# A nanobody against an acidic, partly greasy face of acyl carrier protein

This site on the acyl carrier protein of *Hymenobacter terrenus* mixes exposed aliphatic side chains with carboxylates. A binder has to cover the greasy patches without leaving nearby charges stripped of water and short of partners. All structures and outcomes here are computed, and none has been checked by experiment.

Target: MTSATAFAPRSLQQQVLRIIGQRKSLRVRSLRLNLRLTQLYFDLLDVVDIILELESCFHITIPDDVPFVTLGDFVNYVATHTTPPAKR

Starting nanobody: QVQLQESGGGLVQPGGSLRLSCAASGSIFSKLVMGWYRQTPGNQRELVATISGYGRITYADSLKGRFTISRENAENTVYLQMNSLKPEDTAIYYCKYLEAIDEFSYKSYWGQGTQVTVSS

The two are predicted to dock like this:
Amino acid sequence: MTSATAFAPRSLQQQVLRIIGQRKSLRVRSLRLNLRLTQLYFDLLDVVDIILELESCFHITIPDDVPFVTLGDFVNYVATHTTPPAKR
Amino acid sequence: QVQLQESGGGLVQPGGSLRLSCAASGSIFSKLVMGWYRQTPGNQRELVATISGYGRITYADSLKGRFTISRENAENTVYLQMNSLKPEDTAIYYCKYLEAIDEFSYKSYWGQGTQVTVSS
Repeated sequence: MTSATAFAPRSLQQQVLRIIGQRKSLRVRSLRLNLRLTQLYFDLLDVVDIILELESCFHITIPDDVPFVTLGDFVNYVATHTTPPAKR
Repeated sequence: QVQLQESGGGLVQPGGSLRLSCAASGSIFSKLVMGWYRQTPGNQRELVATISGYGRITYADSLKGRFTISRENAENTVYLQMNSLKPEDTAIYYCKYLEAIDEFSYKSYWGQGTQVTVSS
């Protein structure tokens, strides 16, 4: 079985959660989508770091007016914005 | 309001080095995050490196070890030291500044960009 699709879509959630957890050295298996940023003691710098890493990893641009409250908000944003748009 | 002035770009041979700088001016009440993105034709801007007001640093994984970001606390200036440059580093490099608005909100500002060309 080849590994040509290392970034398979079913692992997108885990990739996002890994990026988030790295800010606090948390493992993905300890992260639930309904956790709030405040419950994990994230501050604005952590949130900005997460956003910048997501932009780099998924090649997207995240507007500065998106309200991220839970971990699921990050996963949902990436999942709905990394679908390849029509090329121009 | 906030204005960003980039400098230090130019033409360099493979293996060479460049130091980019970005000075922020205007009404600056918070130095939440400053950083660098780069863009090649036909592609979206991609993160290169960021540094927070408290010195927290982030690098794009692919650039780790060759680029170093730093800041000058007294002058609202961020630097990107680029070593061991390769032709694939050729791009327009943009400075970005992020201003805190409230607990989890920020506003971003972009510089005009400075061209870096790595060619023999």

Numbering runs sequentially along each chain, not by an antibody scheme. Substitutions are always in the nanobody, and each mutant is compared with the parent, the best design up to that point.

## 1. L98I, Y106R and K107R

This CDR3 combination is predicted to favor binding and becomes the parent. Ile98 keeps leucine's contact with target Val48 and adds Leu52. Arg106 lies against target Val48, Ile51 and Asp64, as tyrosine did, but also hydrogen-bonds to the backbone of Pro63 and Val66. Arginine plausibly suits this spot because its stem is greasy and its tip donates hydrogen bonds. Position 107 only grazes target Asp64 with either residue, while binder Arg56 switches its salt bridge from target Asp49 to Glu53.

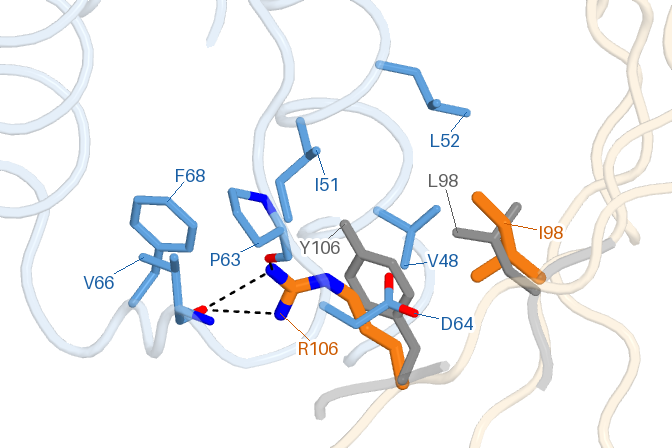
Y106R and L98I, old side chains gray and new ones orange, with target Val48, Ile51, Leu52, Pro63, Asp64 and Val66 in blue. Dashes in these pictures mark polar contacts in a single prediction; some don't hold up in repeat predictions, and the text doesn't count them.

## 2. L32F, I98M and R106H

This mutant is predicted to be a much weaker binder, with no reliable pose. In the parent, CDR1's Leu32 covers target Leu44 and Leu45. Phenylalanine is bulkier there, methionine is more flexible than Ile98, and histidine may be too short for Arg106's backbone partners. Any could be responsible.

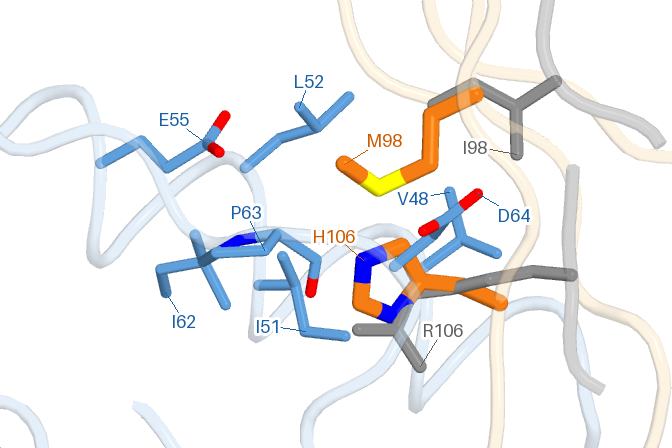
R106H and I98M near target Val48, Ile51, Leu52, Pro63 and Asp64.

## 3. L32I, V33I and S105R

With these in place, predicted binding falls. Ile33 adds target Leu45 to valine's contacts with Val48 and Leu52, and binder Lys31 also reaches that leucine, but Ile32 loses its hold on the target. Branching nearer the backbone may fit poorly there. Arg105, like serine, only brushes target Leu44.

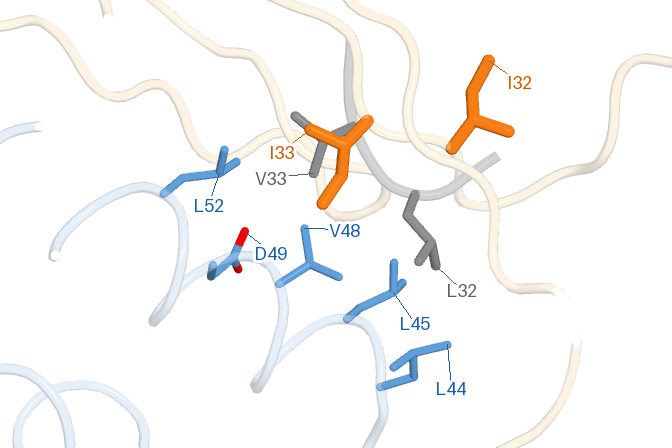
V33I and L32I beside target Leu44, Leu45, Val48 and Leu52.

## 4. Y54W, R56Q and D102K

Here predicted binding drops sharply, and the placement becomes uncertain. In CDR2, tryptophan replaces a tyrosine that hydrogen-bonds to target Asp43 and rests on Leu45, while glutamine cannot make Arg56's salt bridge to target Glu53. Binder Asp102 was peripheral. Making the nanobody more positive is evidently not enough on this acidic surface.

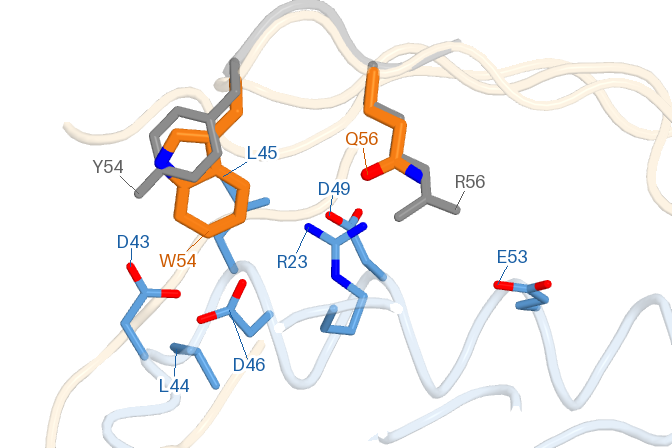
Y54W and R56Q, laid onto the parent's pose, near target Arg23, Asp43, Leu45 and Glu53.

## 5. L32M and Y54F

This pair is predicted to reduce affinity. Neither new side chain holds a steady contact, so Leu32's packing on the target leucines and Tyr54's bond to target Asp43 both go. The pose shifts, and binder Arg56 leaves target Glu53 for Asp43, Asp46 and Leu45. The new salt bridges apparently do not compensate.

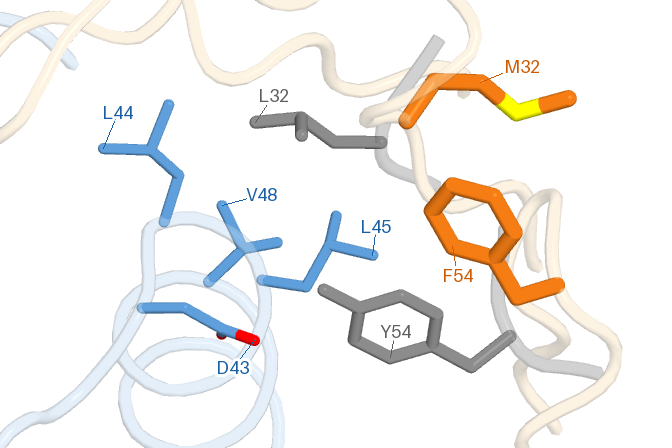
Y54F and L32M with target Asp43, Leu44, Leu45 and Val48.

## 6. R106H and R107Y

These are predicted to be strongly unfavorable, leaving no dependable pose. Since Arg107 hardly meets the target, suspicion falls on losing Arg106's packing and its bonds to the backbone of target Pro63 and Val66. Both substitutions also remove positive charge near target Asp64.

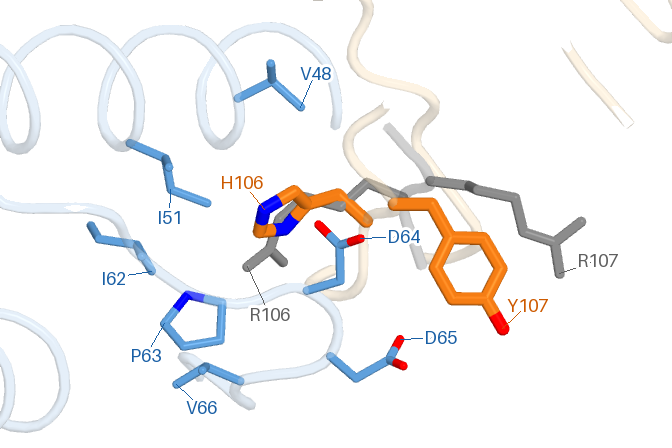
R106H and R107Y near target Val48, Ile51, Pro63, Asp64 and Val66.

## 7. L32I, R107A and S108N

This mutant is expected to bind far more weakly and cannot be placed with confidence. The parent's Ser108 hydrogen-bonds to target Asp64 through both backbone and side chain, a geometry the longer asparagine may not reproduce. Leu32's packing and Arg107's charge are also at stake.

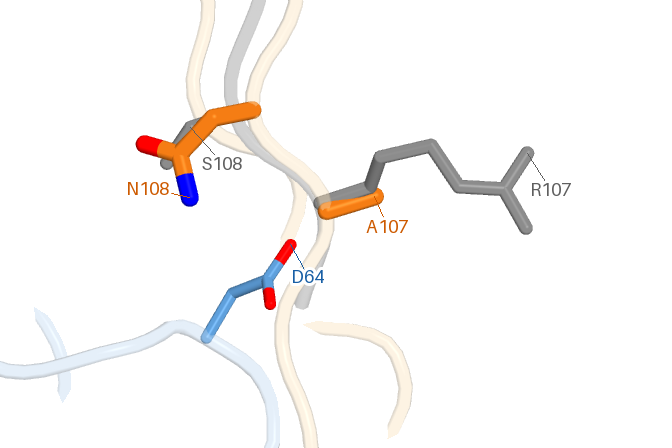
S108N and R107A beside target Asp64.

## 8. V33R, T50D and S108L

With these, modelled binding falls steeply and no clear pose emerges. Binder Val33 and Thr50 both rest on target Leu52, so the substitutions put charges against a hydrophobic surface, probably at a desolvation cost. Leu108 also lacks serine's hydroxyl for target Asp64.

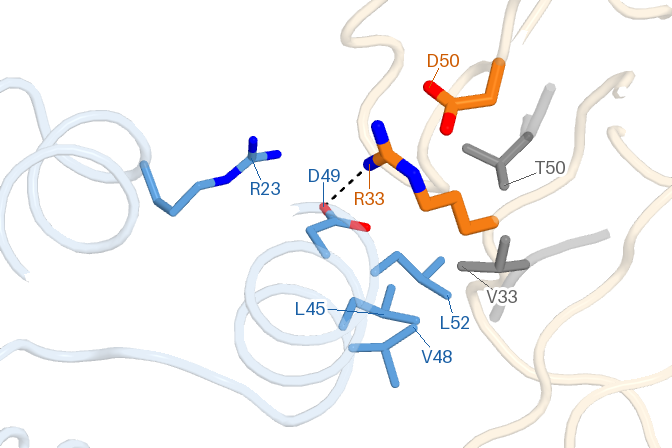
V33R and T50D around target Leu45, Val48, Asp49 and Leu52.

## 9. L32D, R106S and S108Y

These substitutions greatly lower predicted binding, with no trustworthy pose. Aspartate puts a charge where Leu32 covered target leucines, serine lacks Arg106's reach, and tyrosine may crowd target Asp64. Their separate costs cannot be told apart.

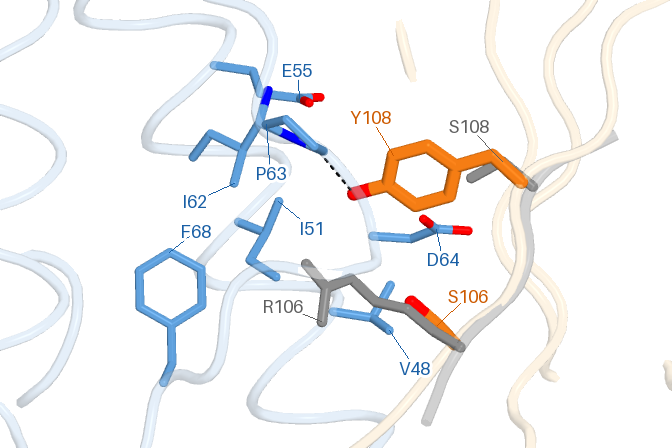
R106S and S108Y near target Val48, Ile51, Pro63 and Asp64.

## 10. F104L and S108G

This pair is predicted to reduce affinity. Phe104 only skims target Leu44 in the parent, whereas Leu104 settles elsewhere, on target Pro67 and Val69. Gly108 keeps the backbone bond to target Asp64 but loses the side-chain one. That loss may contribute, even though binder Lys96 gains a salt bridge to the same aspartate.

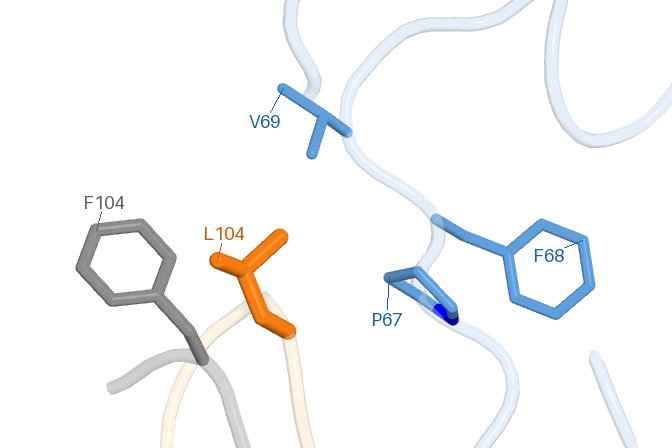
F104L, with the parent laid onto the new pose, near target Pro67, Phe68 and Val69.

## 11. R56S, I98A and F104L

This trio is predicted to be highly unfavorable and yields no credible pose. Every side chain shrinks. Serine gives up Arg56's salt bridge to target Glu53, and alanine probably leaves a gap where Ile98 covered target Val48 and Leu52.

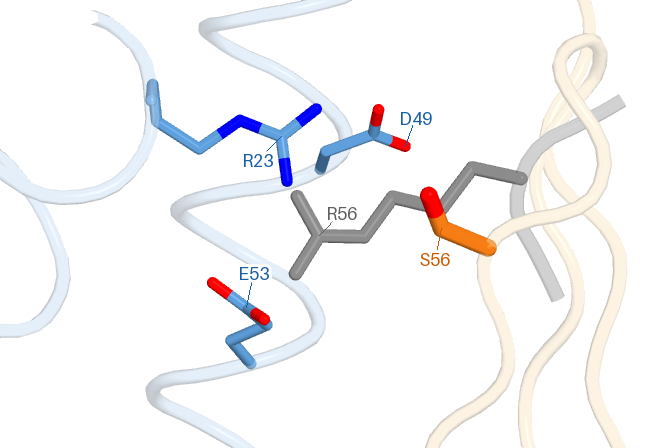
R56S near target Arg23, Asp49 and Glu53.

## 12. R56Y, F104W and S105G

This mutant is predicted to be the stronger binder and becomes the parent. Arg56 paired with target Glu53 but sat close to the like charge of Arg23. Tyr56 avoids that repulsion, packs against target Arg23 and Asp49, and hydrogen-bonds to Glu53. Trp104 spreads over target Thr38, Asp43, Leu44 and Val47, where phenylalanine made only glancing contact. Gly105 stays marginal, while binder Leu47 gains packing on target Leu52, and Tyr54 on Asp43. Either new ring could account for the gain.

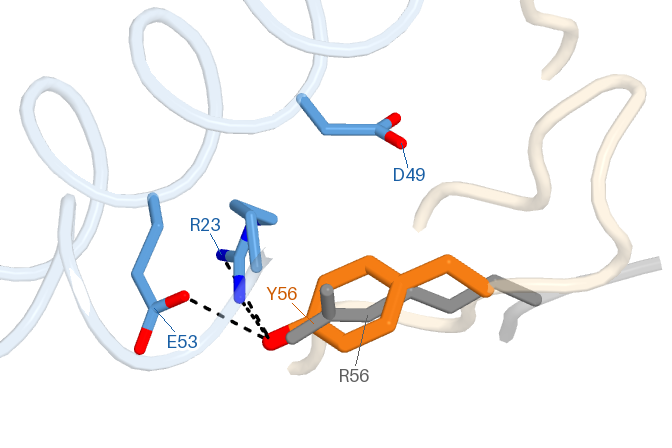
R56Y with target Arg23, Asp49 and Glu53.

## 13. T50P, Y54F and S108A

With these, predicted binding collapses and the pose is unresolved. The hydroxyls that bond Tyr54 to target Asp43 and Ser108 to target Asp64 disappear. Proline may also distort the strand that holds Thr50 against target Leu52.

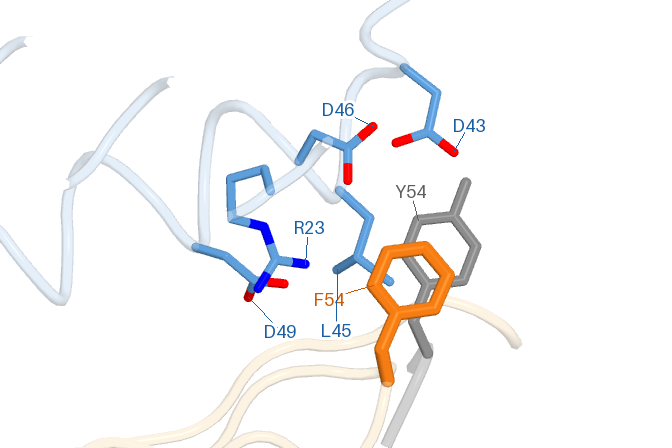
Y54F near target Asp43, Leu45, Asp46 and Asp49.

## 14. S52L, G53R and Y56F

Here predicted binding is much lower, without a settled pose. Ser52 and Gly53 lie at the edge of target Leu45, where larger residues may crowd the interface or strain the CDR2 turn. Phe56 cannot make tyrosine's hydrogen bond to target Glu53.

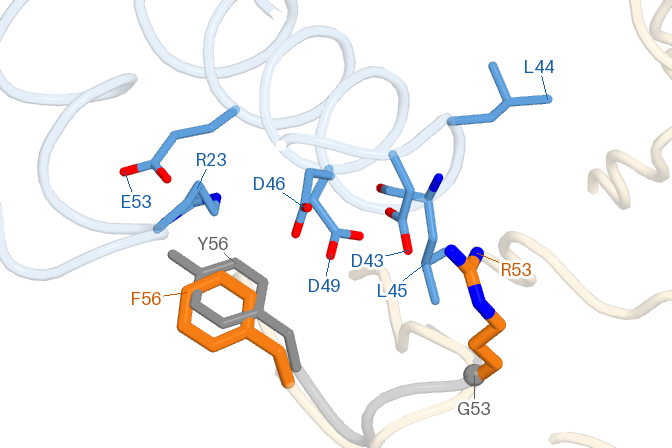
Y56F and G53R, laid onto the parent's pose, near target Arg23, Leu45, Asp49 and Glu53.

## 15. Y54D and T58I

This pair is predicted to enhance affinity greatly and becomes the parent. Ile58 keeps threonine's contact with target Glu53 and extends onto Leu52, plausibly covering more of the hydrophobic patch. Asp54 still touches target Leu45, but gives up tyrosine's bond to Asp43 and sits near the like charge of Asp49. Binder Val33 also loses target Val48. The contacts do not explain so large a gain, and neither substitution is tested alone.

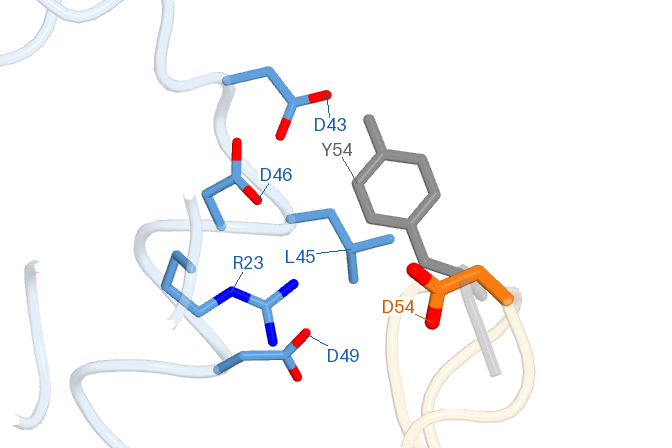
Y54D among target Asp43, Leu45, Asp46 and Asp49.

## 16. D54T and Y56R

These are predicted to be strongly unfavorable. Thr54 loses aspartate's contact with target Leu45. Arg56 abandons tyrosine's target partners, Asp49 and Glu53, for Leu45 and a salt bridge to Asp46. Binder Ala100 picks up target Leu44, but Leu32 comes off the target leucines and Arg106 off Val48. Better charge matching seems not to repay the lost packing.

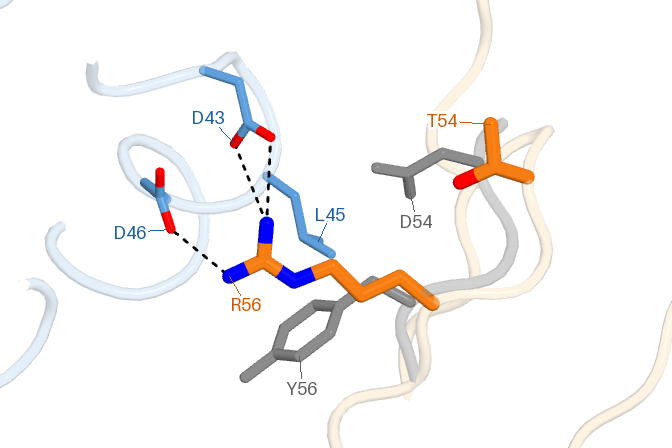
Y56R and D54T, with the parent laid onto the new pose, near target Asp43, Leu45 and Asp46.

## 17. I28T, F29S and G53S

This mutant is predicted to bind much more weakly. None of the replaced residues holds a steady target contact, and Ser53 only grazes target Leu45. Yet binder Leu32 loses target Leu44 and Leu45, while binder Lys31, Val33 and Ala100 gain contacts with target Leu45, Val48 and Leu44 respectively. The effect may be indirect, with Ile28 and Phe29 supporting the shape of CDR1.

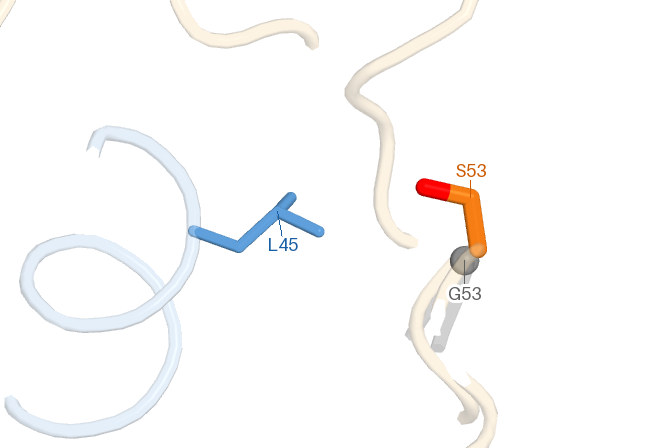
G53S beside target Leu45.

## What this target wants from a binder

The best design is mutant 15, carrying Y54D, R56Y, T58I, L98I, F104W, S105G, Y106R and K107R. It has a confidently modelled interface and is predicted to bind far better than the starting nanobody.

Final nanobody: QVQLQESGGGLVQPGGSLRLSCAASGSIFSKLVMGWYRQTPGNQRELVATISGDGYIIYADSLKGRFTISRENAENTVYLQMNSLKPEDTAIYYCKYIEAIDEWGRRSYWGQGTQVTVSS

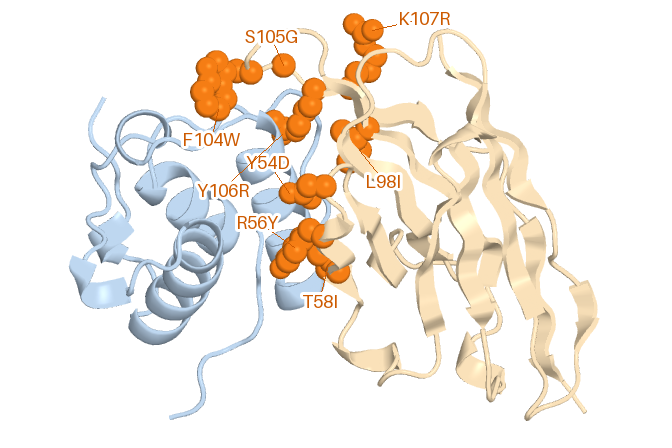
The final complex, target pale blue and nanobody pale orange, with side chains that differ from the start as orange spheres.

The predictions favor close hydrophobic cover of the target's helical strip: binder Leu32 on Leu44 and Leu45, Ile98 on Val48 and Leu52, and Trp104 over Thr38, Leu44 and Val47. Binder Val33, Leu47, Thr50 and Ile58 gather around target Leu52.

Around that core, they favor well-placed hydrogen-bond donors: binder Tyr37 for target Glu55, Tyr56 for Glu53, a small Ser108 for Asp64, and the long Arg106 for the backbone of Pro63 and Val66. Binder Asp54 belongs to the best combination, though its own contribution is unclear.

They disfavor mutants that replace or dislodge binder Leu32, shorten Arg106, change Ser108, put charges against target Leu52, or trade packing for salt bridges. Because substitutions always come in groups, these preferences for individual positions remain inferences.